The target is a transcriptional activator from Leuconostoc, or possibly one domain of it. Its binding site is a largely helical surface on which hydrophobic side chains lie among charged and polar ones.

Target sequence: MIMDNSIIRITRNARGISQKKLGDLIGSQSMISRIENNQTSPTDYNLQKICNILNIPIDDYFNAVFGKKKQLINNQIKIRTSILQAR

Starting design, a 68-residue minibinder: SEEEEEEEEELELELSEMRQEYQQGLNFVTRFIRRLEARGPLSAADRETLRRARRRRRIFRERLEELA

Here is the predicted structure of the unmutated complex.
Amino acid sequence: MIMDNSIIRITRNARGISQKKLGDLIGSQSMISRIENNQTSPTDYNLQKICNILNIPIDDYFNAVFGKKKQLINNQIKIRTSILQAR
Amino acid sequence: SEEEEEEEEELELELSEMRQEYQQGLNFVTRFIRRLEARGPLSAADRETLRRARRRRRIFRERLEELA
Repeated sequence: MIMDNSIIRITRNARGISQKKLGDLIGSQSMISRIENNQTSPTDYNLQKICNILNIPIDDYFNAVFGKKKQLINNQIKIRTSILQAR
Repeated sequence: SEEEEEEEEELELELSEMRQEYQQGLNFVTRFIRRLEARGPLSAADRETLRRARRRRRIFRERLEELA
């Protein structure tokens, strides 16, 4: 399973928090780096801590990681339906 | 025609990828909820997190039903 955790990196940078600082608060810098580079998935415990520290509502995380394709696919379906109907 | 068949195949592939993504999200959120419920007494913040996760689980279920 490929999980895109860029929301964590983007939000951490926006808050001005280094990987080292976040890692010191949660576990280790290497853990944060692996999560942000999509090399491992965060545990439920670590995800809650990361989101609390970075002030990310958990629903925003779920939407960013798993929800983005619906809009793109719906647009593609609408475009294709319009092409077929234009006959 | 071959153009219509190719477009239908591409659409089916895209729908299959979308179903896979929502199923992965449903599995992840379901596991997340189960583990949070098992922690014992929940703080107010944990209960809010649980409420949001349960709402997201319902959304993923509904999207999968739309694609069934």

The binder engages the site with two helices. Its Phe28, Val29, Phe32 and Phe60 cover a patch that includes target Leu47, Ile58, Phe62 and Phe66, while its arginines pair with target Asp44 and Asp59. All structures and outcomes here are computed predictions, and no binding was measured. Each variant is made from and compared with the incumbent, the best design so far.

## Variant 1: Q24M

Binder Gln24, in helix 1, rests against target Met1. With Q24M, the binder is predicted to be on par with the incumbent, which stays. The model cannot place this variant reliably, so the methionine's contacts are unknown.

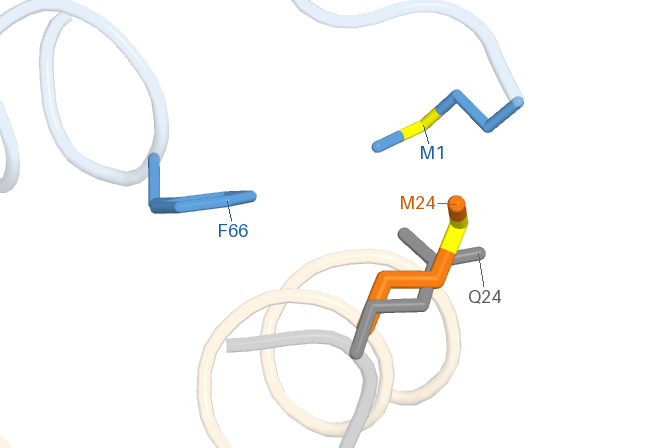
Q24M near target Met1 and Phe66, with the old side chain gray, the new one orange and target residues blue. Dashes in these pictures mark polar contacts in a single prediction; some don't hold up in repeat predictions, and the text doesn't count them.

## Variant 2: E21D and V29R

In helix 1, binder Glu21 contacts target Phe66, and binder Val29 contacts target Phe62. Together, E21D and V29R are expected to render the binder less potent. No dependable pose emerges. A charge on the hydrophobic patch could be costly, but the two effects cannot be separated.

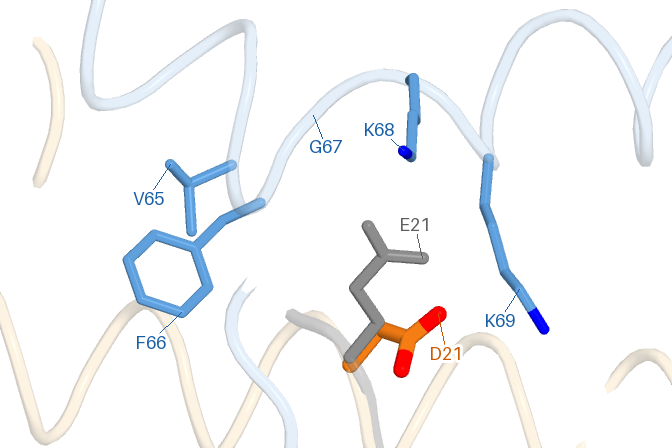
E21D, with the variant laid onto the earlier design's pose, near target Val65, Phe66 and Lys69.

## Variant 3: A45Q

Binder Ala45, in helix 2, has no consistent target contact. Predicted binding after A45Q is stronger, and this variant becomes the incumbent. The glutamine hydrogen-bonds to target Asn52, so the gain probably comes from an amide reaching a polar partner unavailable to a methyl group.

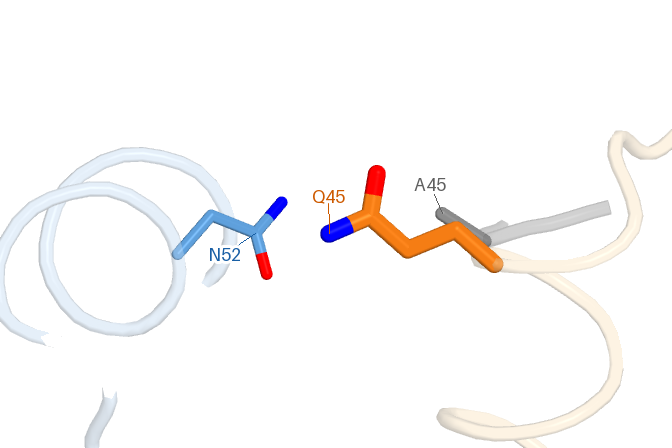
A45Q beside target Asn52.

## Variant 4: E21F

E21F puts an aromatic ring in place of the binder glutamate that lies against target Phe66. In the model, it seems to diminish affinity, and the pose is uncertain. An aromatic neighbor is apparently not enough to make this position suit a phenylalanine.

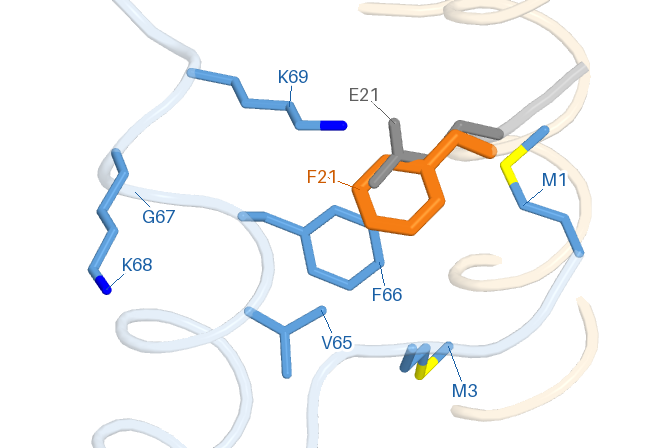
E21F near target Met1, Met3, Phe66 and Lys69.

## Variant 5: E12D and E21V

Both edits fall in binder helix 1, where Glu12 has no stable target partner and Glu21 meets target Phe66. Here E12D with E21V lowers computed binding, and no reliable pose is obtained. All three variants that replace Glu21 fare worse, suggesting that its length and charge both matter, although only E21F isolates the position.

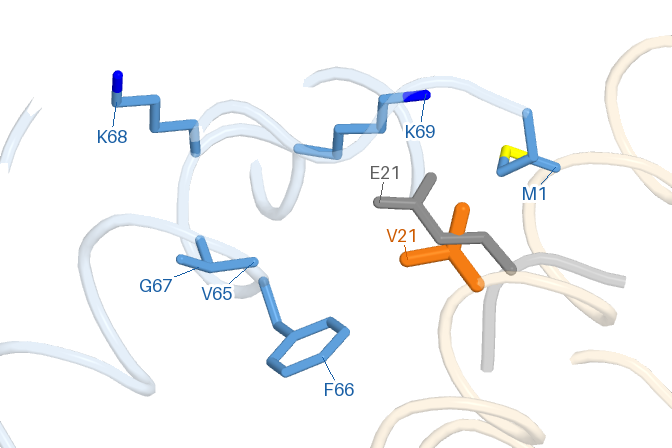
E21V near target Met1, Phe66 and Lys69.

## Variant 6: R63F

Binder Arg63, in helix 2, makes no lasting target contact in the incumbent. The R63F variant is predicted to be neither stronger nor weaker and is not kept. Its ring only grazes target Lys70, Asn74 and Ile77, probably burying too little surface to matter.

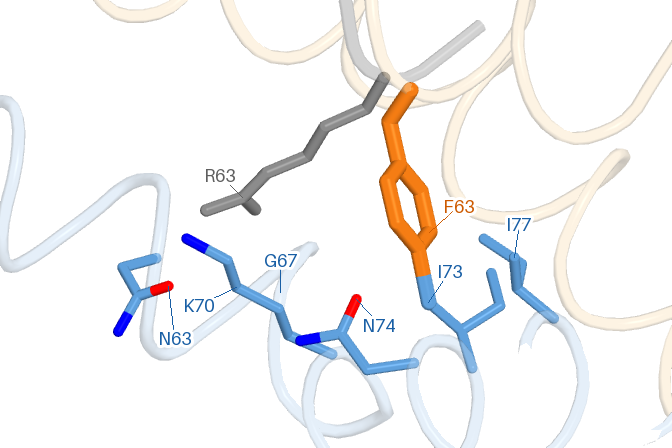
R63F near target Lys70, Asn74 and Ile77.

## Variant 7: F60I

Binder Phe60, in helix 2, sits against target Phe62 and Phe66. F60I gives what is predicted to be a far poorer binder. No trustworthy pose shows why, but the smaller, branched isoleucine plausibly cannot fill a ring's place in this aromatic cluster.

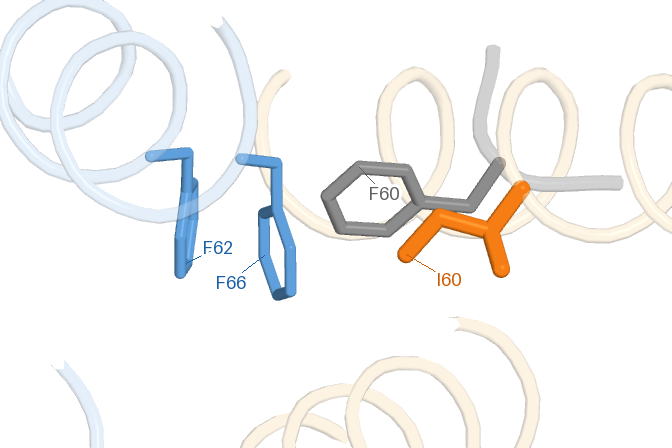
F60I beside target Phe62 and Phe66.

## Variant 8: Q24L

In the incumbent, binder Gln24 touches target Met1 and Phe66. Q24L is expected to leave the binder about equally potent and is not adopted. Leucine retains only the Met1 contact. Taken with Q24M, this suggests that extra hydrophobicity here is tolerated but adds little.

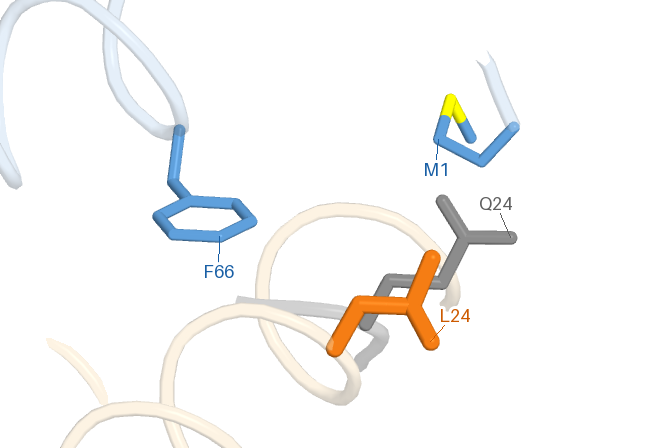
Q24L beside target Met1 and Phe66.

## Variant 9: R56Y

Binder Arg56, in helix 2, lies along target Asp59, Phe62 and Asn63. Modelled binding after R56Y is about the same, so arginine stays. Tyrosine contacts the latter two and hydrogen-bonds to the Phe62 backbone. Helix 1 loses contacts with target Phe66 and Ile77, which may offset the new bond.

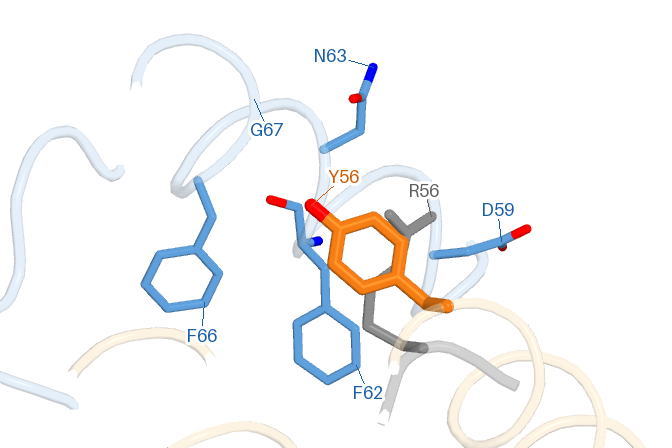
R56Y near target Asp59, Phe62 and Asn63.

## Variant 10: E66M

Binder Glu66, near the end of helix 2, has no regular target partner. E66M seems to leave predicted affinity intact, and the incumbent stands. Methionine reaches target Ile77 while binder Leu15 and Met18 lose it, so packing may simply be redistributed.

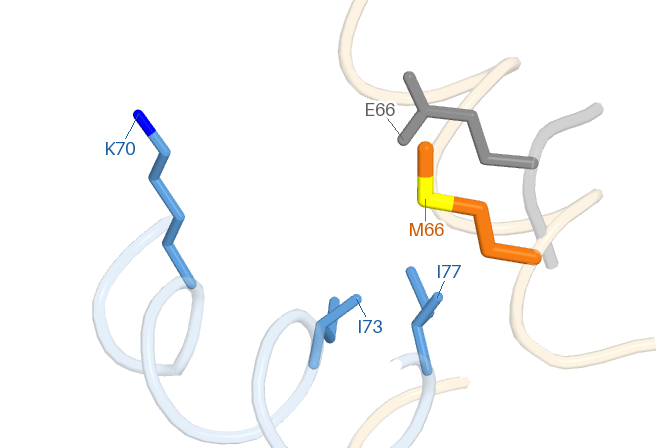
E66M near target Lys70, Ile73 and Ile77.

## Variant 11: Y22F

Binder Tyr22, in helix 1, lightly brushes target Phe66 and Gly67. Here Y22F, which removes only the hydroxyl, lowers predicted binding. The ring now meets target Ile73, and binder Leu15 and Met18 lose target Ile77. Neutral variants share those losses, so the missing polar group may be the better explanation.

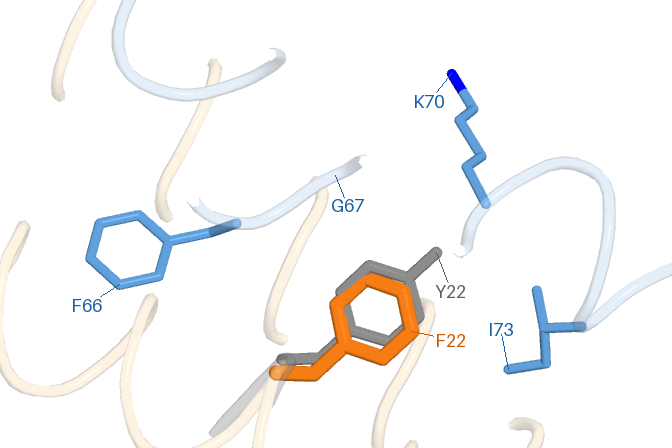
Y22F near target Phe66, Gly67 and Ile73.

## Variant 12: M18D

Binder Met18, in helix 1, packs against target Lys70 and Ile77. The prediction is that M18D renders the binder less potent. The pose is unresolved, but a short, charged aspartate is presumably a poor substitute for a long nonpolar chain beside an isoleucine.

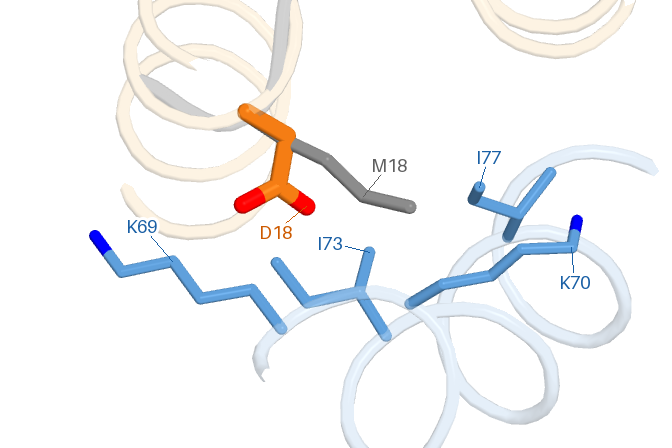
M18D, with the variant laid onto the earlier design's pose, near target Lys70, Ile73 and Ile77.

## Variant 13: E14N and R63W

Binder Glu14, in helix 1, skims target Ile73, while binder Arg63 has no settled contact. Computed binding after E14N and R63W is stronger, and both edits pass into the new incumbent. Asn14 just reaches target Gln76, whereas Trp63 lies against target Gly67 and Lys70. Binder Leu15 also shifts from target Ile77 to Gln76 and Arg80. A broad indole may cover the surface at the glycine better than phenylalanine does, but neither edit is tested alone.

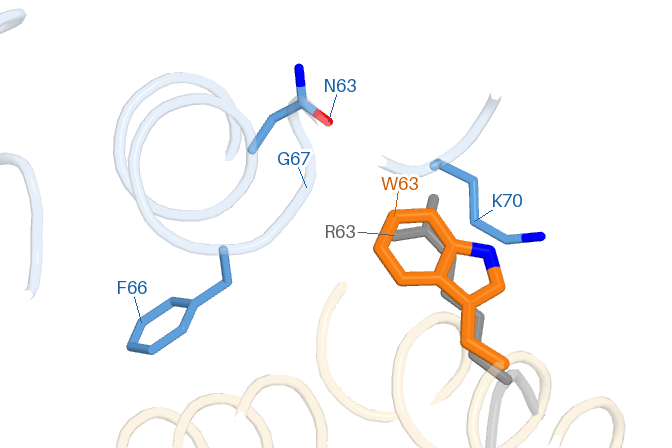
R63W near target Gly67 and Lys70.

## Variant 14: Q45R and A53S

In helix 2, binder Gln45 hydrogen-bonds to target Asn52, and binder Ala53 makes marginal contact with target Ile58. The variant carrying Q45R and A53S is predicted to be much the weaker binder. Arg45 bonds to target Asn55 instead, and Ser53 grazes target Ile58 and Phe62. Binder Phe28 loses target Phe66, and binder Phe32 loses target Phe62. The exchanged hydrogen bond, a hydroxyl beside the hydrophobic patch, or both could be responsible.

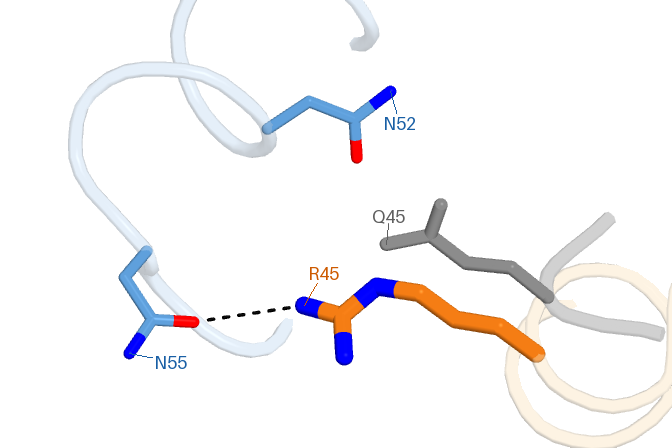
Q45R beside target Asn52 and Asn55.

## Variant 15: E8L

Binder Glu8, early in helix 1, touches target Ile83 and forms a salt bridge with target Arg87. With E8L, the design is modelled as on par with the incumbent, which is retained. Leucine contacts target Arg80 and Leu84, and binder Glu12 gains a salt bridge to that arginine, perhaps compensating for the lost one.

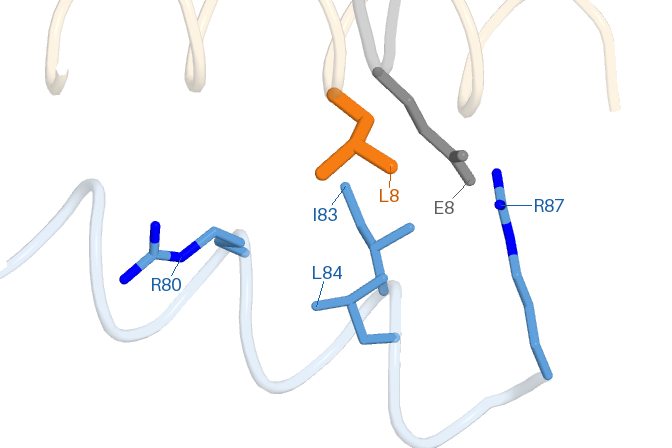
E8L near target Arg80, Ile83, Leu84 and Arg87.

## Variant 16: A53T

A53T enlarges binder Ala53, which only just meets target Ile58. It is expected to render the binder far less potent. Threonine presses against target Phe62, while binder Arg52 loses its packing against target Pro57 and Asp59. The position may have little room for bulk or a hydroxyl, which would also fit the variant containing A53S.

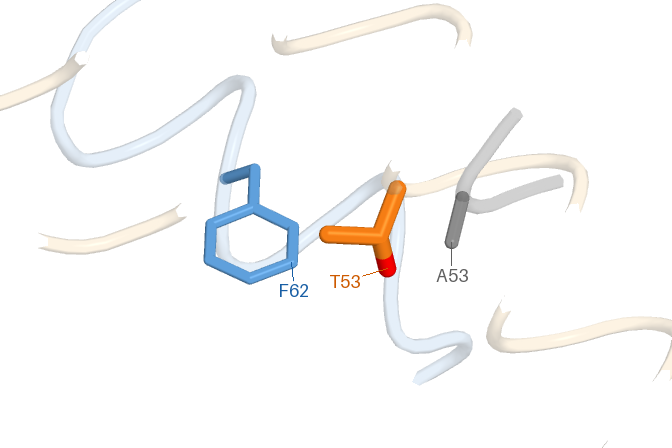
A53T beside target Phe62.

## Variant 17: L67I

Binder Leu67, at the end of helix 2, contacts target Ile77 and makes a backbone hydrogen bond to target Arg80. Predicted binding after L67I is weaker. Isoleucine holds no steady contact, and binder Leu15 loses target Gln76 and Arg80. Branching closer to the backbone may keep the side chain from reaching its partner.

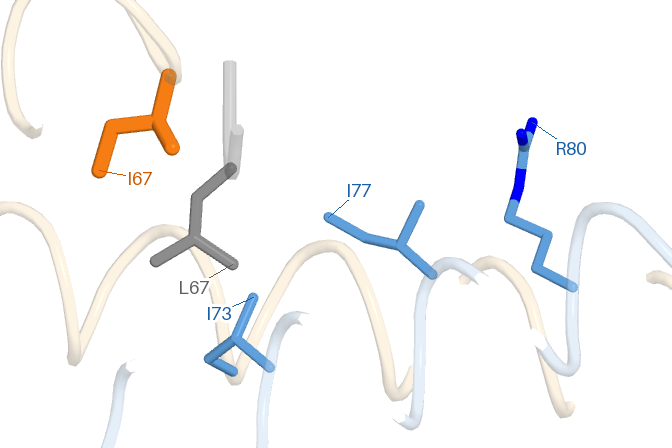
L67I near target Ile73, Ile77 and Arg80.

## Variant 18: Y22W

In the incumbent, binder Tyr22 rests on target Lys70. The Y22W variant is predicted to be by far the stronger binder and becomes the incumbent. Tryptophan keeps that contact, adds target Ile73 and hydrogen-bonds to the backbone of target Phe66, although a few contacts elsewhere are lost. A large ring bearing a hydrogen-bond donor appears to suit this position, consistent with the decline for phenylalanine, which has no donor.

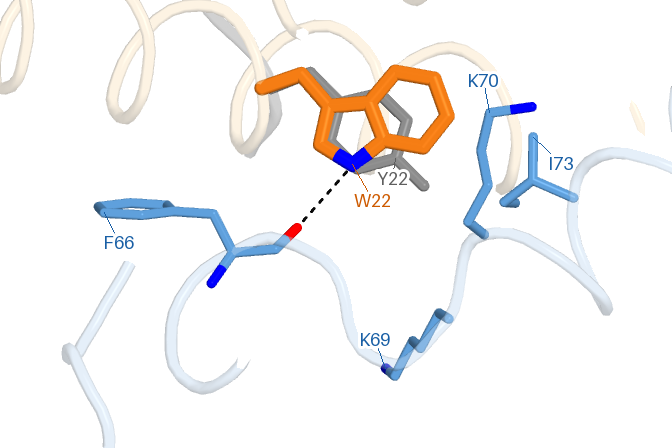
Y22W near target Phe66, Lys70 and Ile73.

## The resulting design

The best design carries E14N, Y22W, A45Q and R63W. It is predicted to bind far better than the starting design, and its interface is modelled with confidence.

Final sequence: SEEEEEEEEELELNLSEMRQEWQQGLNFVTRFIRRLEARGPLSAQDRETLRRARRRRRIFREWLEELA

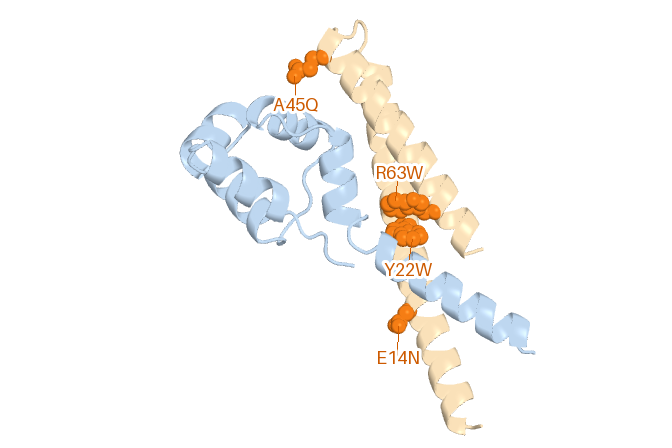
The whole final complex, with the target pale blue, the binder pale orange and side chains that differ from the start as orange spheres.

The predictions favor an aromatic core, with binder Phe28, Phe32 and Phe60 over target Leu47, Ile58, Phe62 and Phe66, and a small alanine at position 53 beside it. Of these three rings, only Phe60 is tested directly. Along target residues 66 to 77, they favor a large ring with a donor at binder position 22 and nonpolar reach from Met18 and Leu67. Trp63 is supported only in combination with Asn14.

At the polar edge, they favor binder Gln45 bonding to target Asn52. Binder arginines also form salt bridges with target Asp44 and Asp59, whose contribution is not isolated. Binder positions 8, 24, 56 and 66 accept the more hydrophobic residues tried, without a predicted gain. The changes to avoid are replacing Glu21, putting aspartate at 18, removing the polar group at 22, and placing a beta-branched side chain at 53, 60 or 67.